Researcher: The target is a DJ-1/PfpI domain-containing protein from Marinicauda, or possibly one domain of it.

Target sequence: MAVQNRHPRQKRIDLEQVGESGEIAALVAEGFDVDHFNLVAHAAERGGFRTMIVSPQRSLVSGRSGQREEMNFVVDKHPGDVGPSTYDGLLVPGGVTSVKALMKDQDARLLVLDYIKANKPVFALGDAVELLAEVSEKEGVAGVAALALNGEIFAGDGETAQEDAASAFVDALTVKADDAA

Starting minibinder: SRLKELKREAYEIVYELQRRSGTQLQMRPIVERPGGSSSDDDDDDDDDVTVTTEVKTPSGDLVERFELRAQ

A model of the two together, with the target as the first chain:
Amino acid sequence: MAVQNRHPRQKRIDLEQVGESGEIAALVAEGFDVDHFNLVAHAAERGGFRTMIVSPQRSLVSGRSGQREEMNFVVDKHPGDVGPSTYDGLLVPGGVTSVKALMKDQDARLLVLDYIKANKPVFALGDAVELLAEVSEKEGVAGVAALALNGEIFAGDGETAQEDAASAFVDALTVKADDAA
Amino acid sequence: SRLKELKREAYEIVYELQRRSGTQLQMRPIVERPGGSSSDDDDDDDDDVTVTTEVKTPSGDLVERFELRAQ
């Protein structure tokens, strides 16, 4: 039995999502980079996109912010249950442990490839750029950020590359939605 | 164990908050175990373990904080 303490706390859960554009997938495994996830998920929310957790883990997956903060996330779907029509775009955060696990997961690799082949936006950060490079079989894909868009992969170095690519990824989600009319 | 049970309860609370809010929430667990066990109880899962969960948005906003304690 659990007992909740009497300490007062302010309720901050009164936000309701107004307007609905779509959903993106964050493909993650244990140890993924939460800062990469938050950078993109925050930008996507401003664009009207909810970010869903796609992971080989059954119910919970843990990520890290820095060296000391563990953050747990509810797993929404498994990679084998997601296809190119499920979500509007695919985000792959970094984190060495997470990326190594995803590289060994056949369903995760196929998911990335399927989104690329469907010309859906795929955005990889940090160590995940290597996963995108390997799955796409394209040469010269390196850096701290890579965006696959319309059959091309744009990769860059440095922190500005991550922010610029994140903005481009979110913009691509919005343009695709308008074009579907 | 009681710790696993408390973590599962926290998961269910946050899962429901996440569904209602429409945003992906993240949980930072803080596990506390008061005072030691006796020599006969090396693994005393039934003691007063407490799990404090901080629930945050991707922007880092604290949405909820709650404490669950085993009896």
């Amino acid at each position: 039995m659990a007992v909740q303490n009497r300490h007062p706390r302010q309720k901050r859960i009164d936000l309701e999502q107004v307007g609905e554009s779509g959903e993106i997938a964050a493909l993650v495994a244990e140890g993924f980079d939460v800062d990469h996830f938050n950078l993109v998920a925050h930008a996507a929310e401003r664009g009207g996109f909810r970010t869903m957790i796609v992971s080989p883990q059954r119910s919970l997956v843990s990520g890290r912010s820095g060296q000391r903060e563990e953050m747990n996330f509810v797993v929404d779907k498994h990679p084998g249950d997601v296809g190119p029509s499920t979500y509007d775009g695919l985000l792959v955060p970094g984190g060495v442990t997470s990326v190594k696990a995803l590289m060994k997961d056949q369903d995760a690799r196929l998911l990335v490839l399927d989104y690329i082949k469907a010309n859906k936006p795929v955005f990889a950060l940090g160590d995940a750029v290597e996963l995108l490079a390997e799955v796409s079989e394209k040469e010269g894909v390196a850096g701290v950020a890579a965006l696959a868009l319309n059959g091309e992969i744009f990769a860059g170095d440095g922190e500005t590359a991550q922010e610029d690519a994140a903005s481009a990824f979110v913009d691509a989600l919005t343009v695709k939605a308008d074009d579907a009319a | 164990s009681r710790l696993k049970e408390l973590k599962r309860e926290a998961y269910e609370i946050v899962y429901e908050l996440q569904r209602r809010s429409g945003t992906q929430l993240q949980m930072r667990p803080i596990v506390e175990r008061p005072g030691g066990s006796s020599s006969d109880d090396d693994d005393d899962d039934d003691d007063d373990v407490t799990v404090t969960t901080e629930v945050k948005t991707p922007s880092g906003d604290l949405v909820e904080r709650f404490e669950l304690r085993a009896q």

Modeller: Every structure and every effect on binding discussed here comes from computation, not experiment.

Researcher: The first round is F66→I, in the binder's third strand. What happens?

Modeller: The starting design has no reliable placement on the target, so F66 has no known partners. The variant is a poorer predicted binder. Its placement is also uncertain, so contacts cannot explain why.

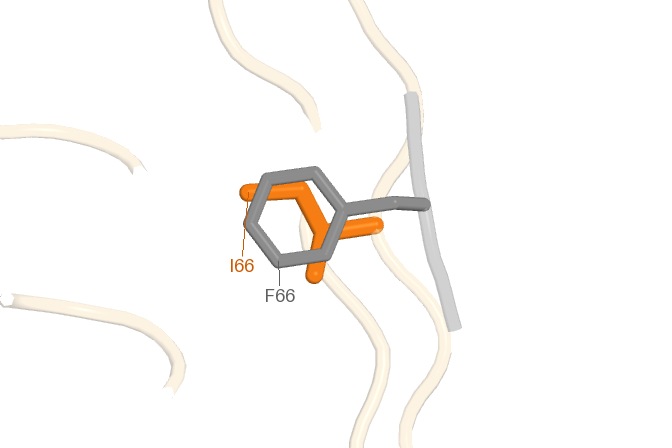
F66→I, with no target residue close enough to draw; close-ups show old side chains in gray, new ones in orange and target residues in blue. In every panel, a dashed line is a polar contact in that particular model; some don't hold up in repeat predictions, and the text doesn't count them.

Researcher: What about E64→A, in the same strand?

Modeller: E64 likewise has no dependable contacts. Removing its charge is predicted to destabilize the complex, and the binder still finds no settled position. The starting sequence remains the working design.

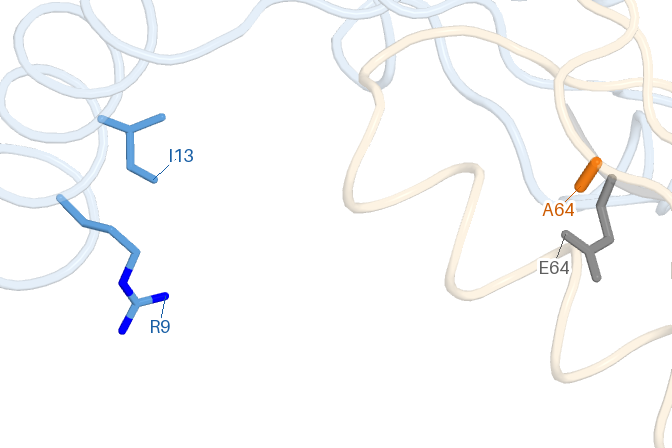
E64→A, with target R9 and I13.

Researcher: And Q24→T/M27→F, in a loop and the first strand?

Modeller: Neither original residue has an established partner. The pair gives a better predicted binder and becomes the working design. There is now a credible pose: T24 rests against target F37 and I53 and hydrogen-bonds to the backbone of T51. F27 lies against target L60, N72 and F73, with its backbone hydrogen-bonded to N72. Nonpolar contact combined with directional bonds probably fixes the binder in place, though neither mutation can be credited alone.

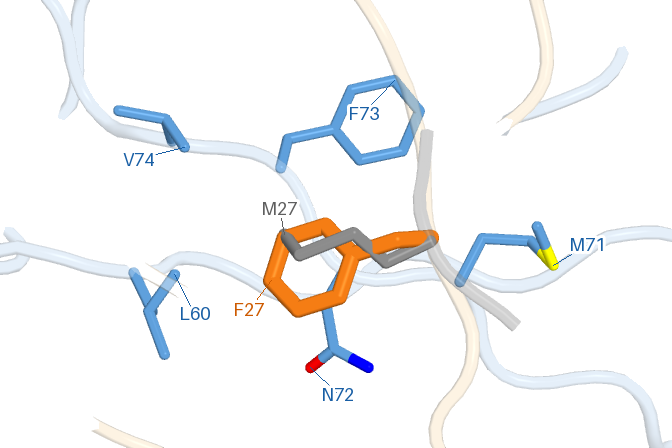
M27→F, with target L60, M71, N72, F73 and V74.

Researcher: Does F27→H change things?

Modeller: It replaces the ring touching target L60, N72 and F73 with a smaller, polar one. The result is a poorer predicted binder whose pose becomes uncertain. Histidine offers the same backbone, so the hydrophobic side chain seems to matter.

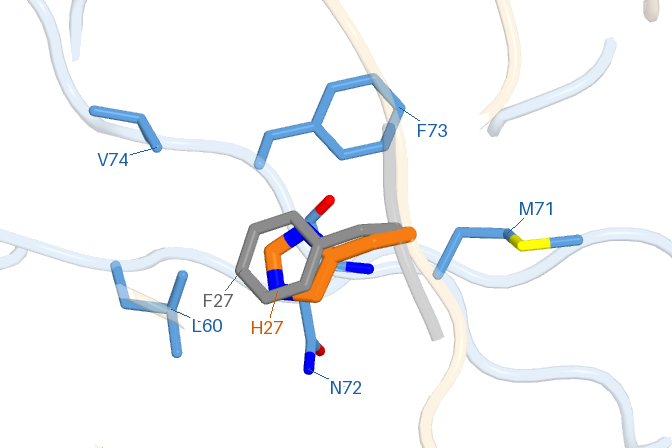
F27→H, with target L60, M71, N72, F73 and V74.

Researcher: How does P58→R fare?

Modeller: This loop proline sits against N38 and A41 on a target helix. Arginine is predicted to destabilize the complex severely, and no trustworthy pose remains. A long, charged side chain probably fits badly against that partly nonpolar surface.

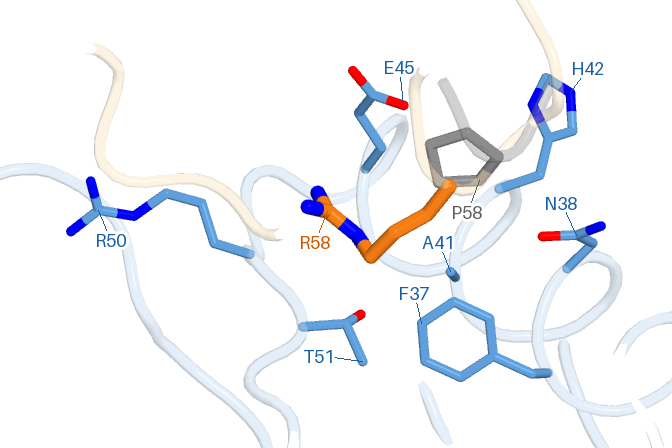
P58→R, with target F37, N38, A41, H42, E45, R50 and T51.

Researcher: What does T23→A do?

Modeller: T23, in a loop, hydrogen-bonds to target E45. Predicted binding is essentially unchanged, and the working design keeps threonine. Alanine only grazes target R50, while the backbone of binder G22 gains a hydrogen bond to it. Either the E45 bond contributes little or the new one makes up for it.

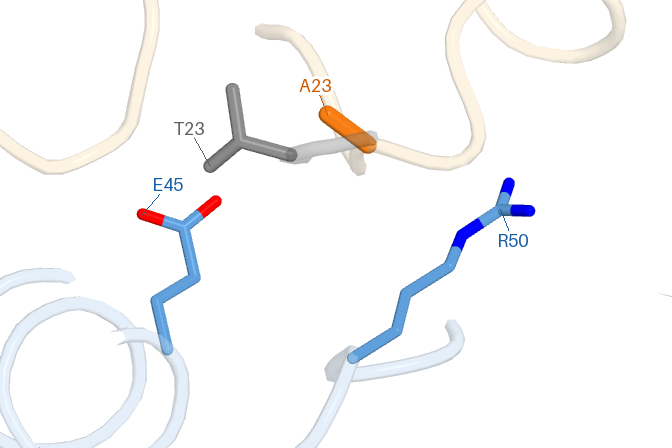
T23→A, with target E45 and R50.

Researcher: Next is Q26→F, in the first strand.

Modeller: Q26 hydrogen-bonds to target N38 and nestles against M71 and F73. Phenylalanine makes a much poorer predicted binder, with no dependable placement. Those nonpolar neighbours might seem to invite a ring, but the site may be too confined for one.

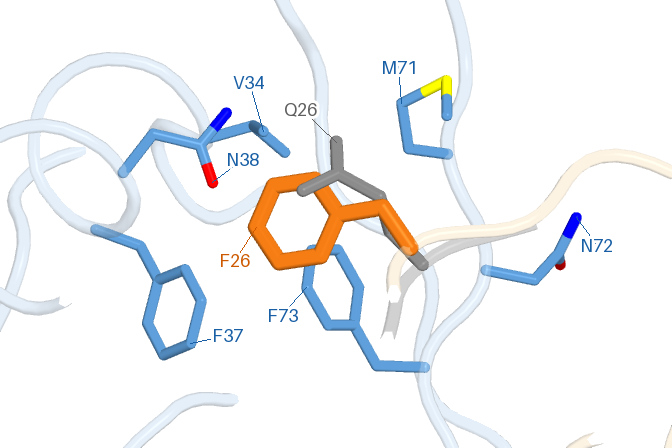
Q26→F, with target V34, F37, N38, M71, N72 and F73.

Researcher: And Y15→F, in the binder's first helix?

Modeller: Y15 leans on target V74. Dropping its hydroxyl leaves predicted stability about the same, so tyrosine stays. Phenylalanine keeps the V74 contact, suggesting that the hydroxyl adds little.

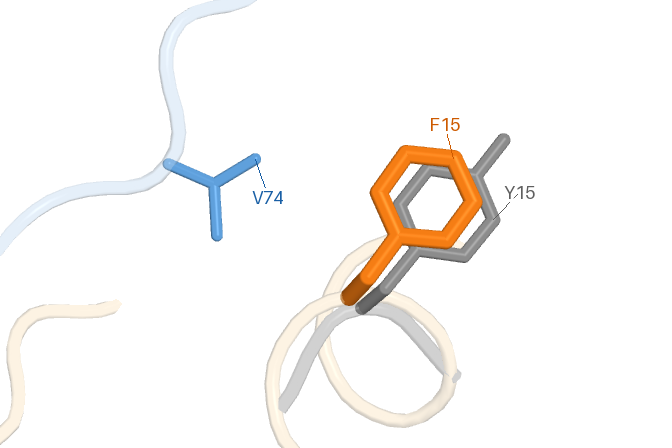
Y15→F, with target V74.

Researcher: What comes of T23→I?

Modeller: Again the threonine's hydrogen bond to target E45 is given up. This mutation is predicted to stabilize the complex and is carried forward. The pose shifts, I23 brushes target L15 and E45, and binder G22 bonds through its backbone to R50. Alanine produced that bond too, so it is unlikely to be the whole reason. Isoleucine's bulk may favor the new seating, but its light contacts explain little.

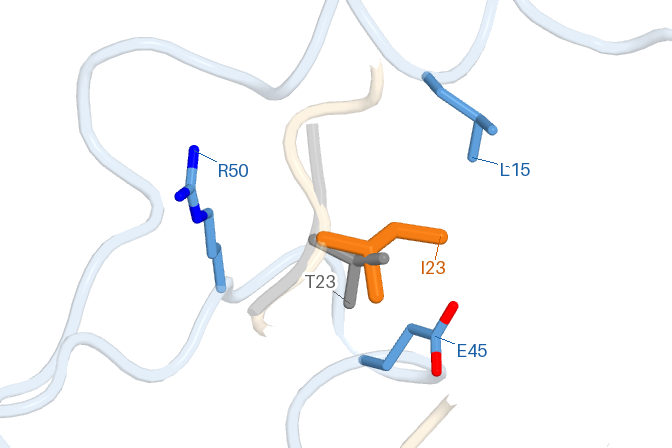
T23→I, with target L15, E45 and R50.

Researcher: How about Q26→R?

Modeller: The glutamine still spans target N38, M71 and F73. With arginine the design is a far poorer predicted binder, and its position is no longer reliable. Arginine can donate hydrogen bonds, but its length and charge probably suit this site no better than a ring does.

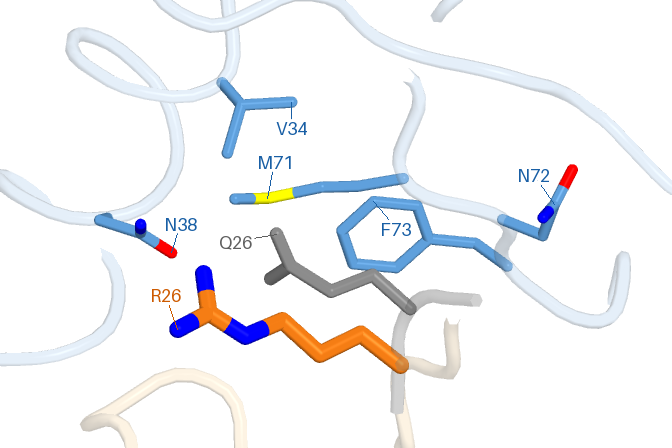
Q26→R, with target V34, N38, M71, N72 and F73.

Researcher: Then G22→A/Q26→E?

Modeller: The backbone of loop residue G22 bonds to target R50, and Q26 has the same partners as before. Together the mutations are predicted to destabilize the complex greatly, leaving no credible pose. Alanine may restrict a turn that needs glycine, or glutamate may put a charge beside nonpolar M71 and F73. This round cannot separate the two.

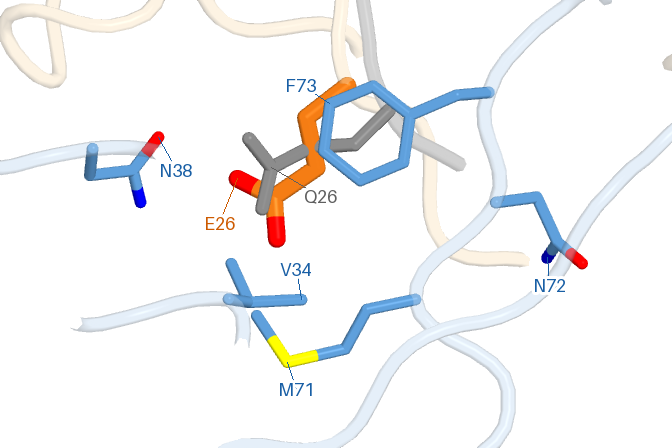
Q26→E, with target V34, N38, M71, N72 and F73.

Researcher: What is the effect of P58→I?

Modeller: Proline meets target N38 and A41. Isoleucine yields a better predicted binder, which becomes the working design. The pose shifts, and I58 extends the contact to target F37 and H42. A branched hydrophobic group probably covers this helix face better than proline, without arginine's charge. Binder Q26 loses its bond to N38, so glutamine's value may lie more in its size and neutrality.

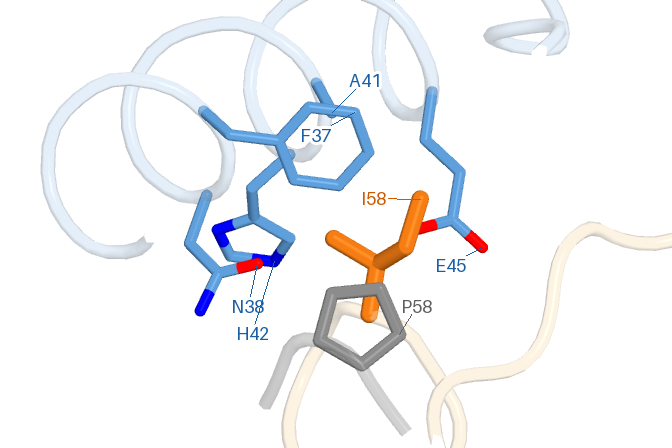
P58→I, with target F37, N38, A41, H42 and E45.

Researcher: And next door, S59→T?

Modeller: This loop serine only skims target H42. Adding a methyl group makes a much poorer predicted binder. The pose moves, and T59 presses against H42 while binder I58 loses contact with it. Threonine may displace its neighbour from a better fit. Binder F27 gains a backbone hydrogen bond to target N72, evidently without compensating.

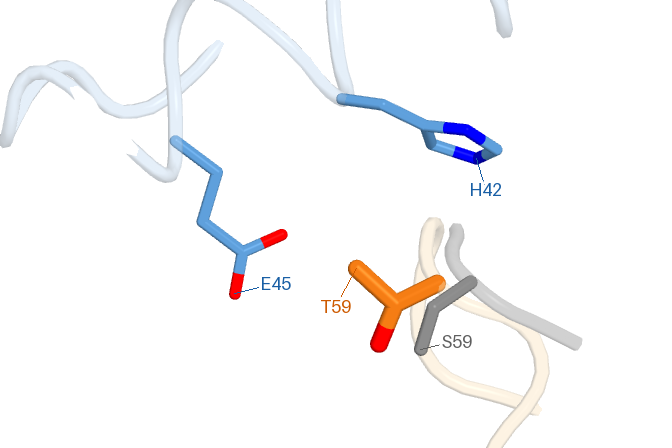
S59→T, with target H42 and E45.

Researcher: What about L25→I?

Modeller: L25, in the loop just before the first strand, makes only glancing contact with target N72 and F73. The swap is predicted to destabilize the complex sharply, and the placement becomes uncertain. Such light contacts don't account for that. Branching closer to the backbone may disturb the stretch that presents binder T24, Q26 and F27.

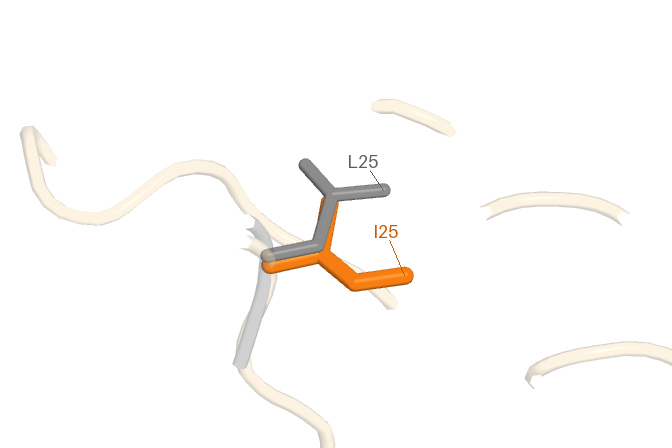
L25→I, with no target residue close enough to draw.

Researcher: How does Y15→R/D44→A turn out?

Modeller: Y15 rests on target V74, while D44, in a loop, has no lasting target contact. The pair is predicted to stabilize the complex and joins the working design. R15 still lies against V74, A44 remains without a steady partner, and binder F27 loses contact with target L60. The contacts don't explain the gain. Both mutations make a very acidic binder less negative, which might help against an acidic target, but neither is tested alone.

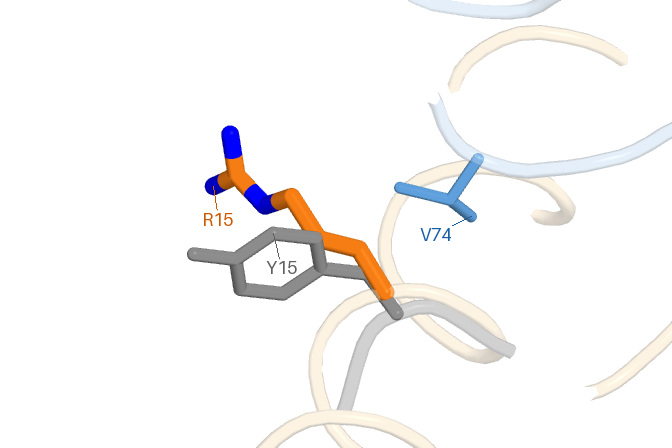
Y15→R, with target V74.

Researcher: And F27→G/E64→S?

Modeller: F27 contacts target N72 and F73 and pairs with the N72 backbone, while E64 now touches target P8. This variant is a far poorer predicted binder, without a settled pose. Glycine removes the ring and may loosen the strand, which would agree with the histidine result, but the mutation at 64 could also contribute.

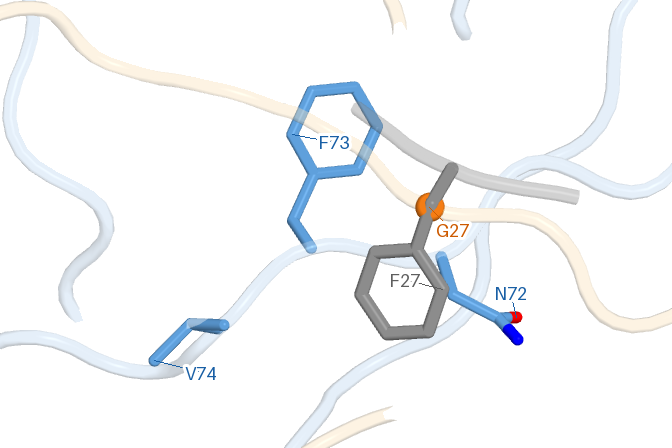
F27→G, with target N72, F73 and V74.

Researcher: What does P29→M do, in the first strand?

Modeller: P29 makes only faint contact with target N72. Methionine gives a better predicted binder and is kept. It touches N72 just as lightly, but binder F27 gains a backbone hydrogen bond to that residue. Replacing proline may let the strand lie more naturally against the target. A similar bond appears with S59→T, so it is no guarantee of improvement.

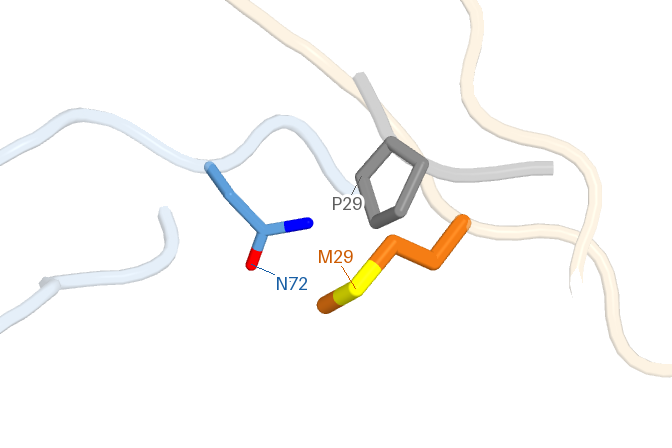
P29→M, with target N72.

Researcher: Which design is best overall?

Modeller: The one carrying Y15→R/T23→I/Q24→T/M27→F/P29→M/D44→A/P58→I. It is a far better predicted binder than the start, and its interface is modelled with confidence.

Final sequence: SRLKELKREAYEIVRELQRRSGITLQFRMIVERPGGSSSDDDDADDDDVTVTTEVKTISGDLVERFELRAQ

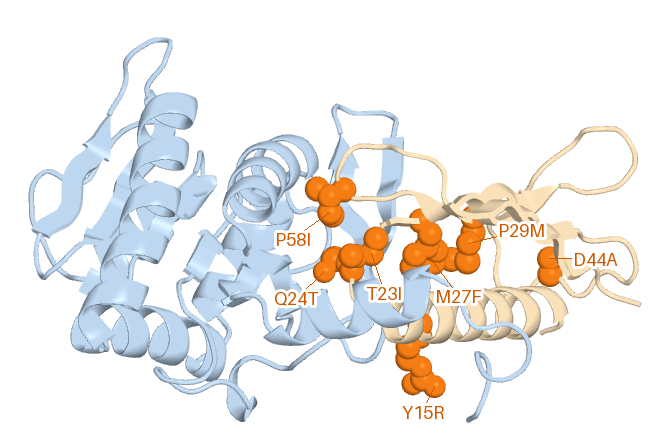
The whole final complex, with the target pale blue, the binder pale orange and side chains that differ from the start as orange spheres.

Researcher: So what does this target want from a binder?

Modeller: The predictions favor a strand laid along target M71 to F73, with a hydrophobic ring at binder position 27 and backbone bonds to N72. Beside it they favor neutral glutamine at 26 against M71 and F73, and methionine over proline at 29. Binder R28 also contacts M71, though it is never varied.

In the preceding loop, G22 and T24 hydrogen-bond to target R50, and T24 also engages T51 and I53. Isoleucine is preferred at 23. A branched hydrophobic residue at 58 covers target F37, N38 and A41. From the binder's helix, Y11 meets target S59, L60 and V74, and Q18 bonds to D76, both untested, while position 15 reaches V74 with either a ring or arginine.

The predictions argue against bulk or charge at 26, histidine or probably glycine at 27, and arginine at 58. They also disfavor isoleucine at 25 and threonine at 59, where seemingly conservative mutations at lightly touching positions carry large predicted costs.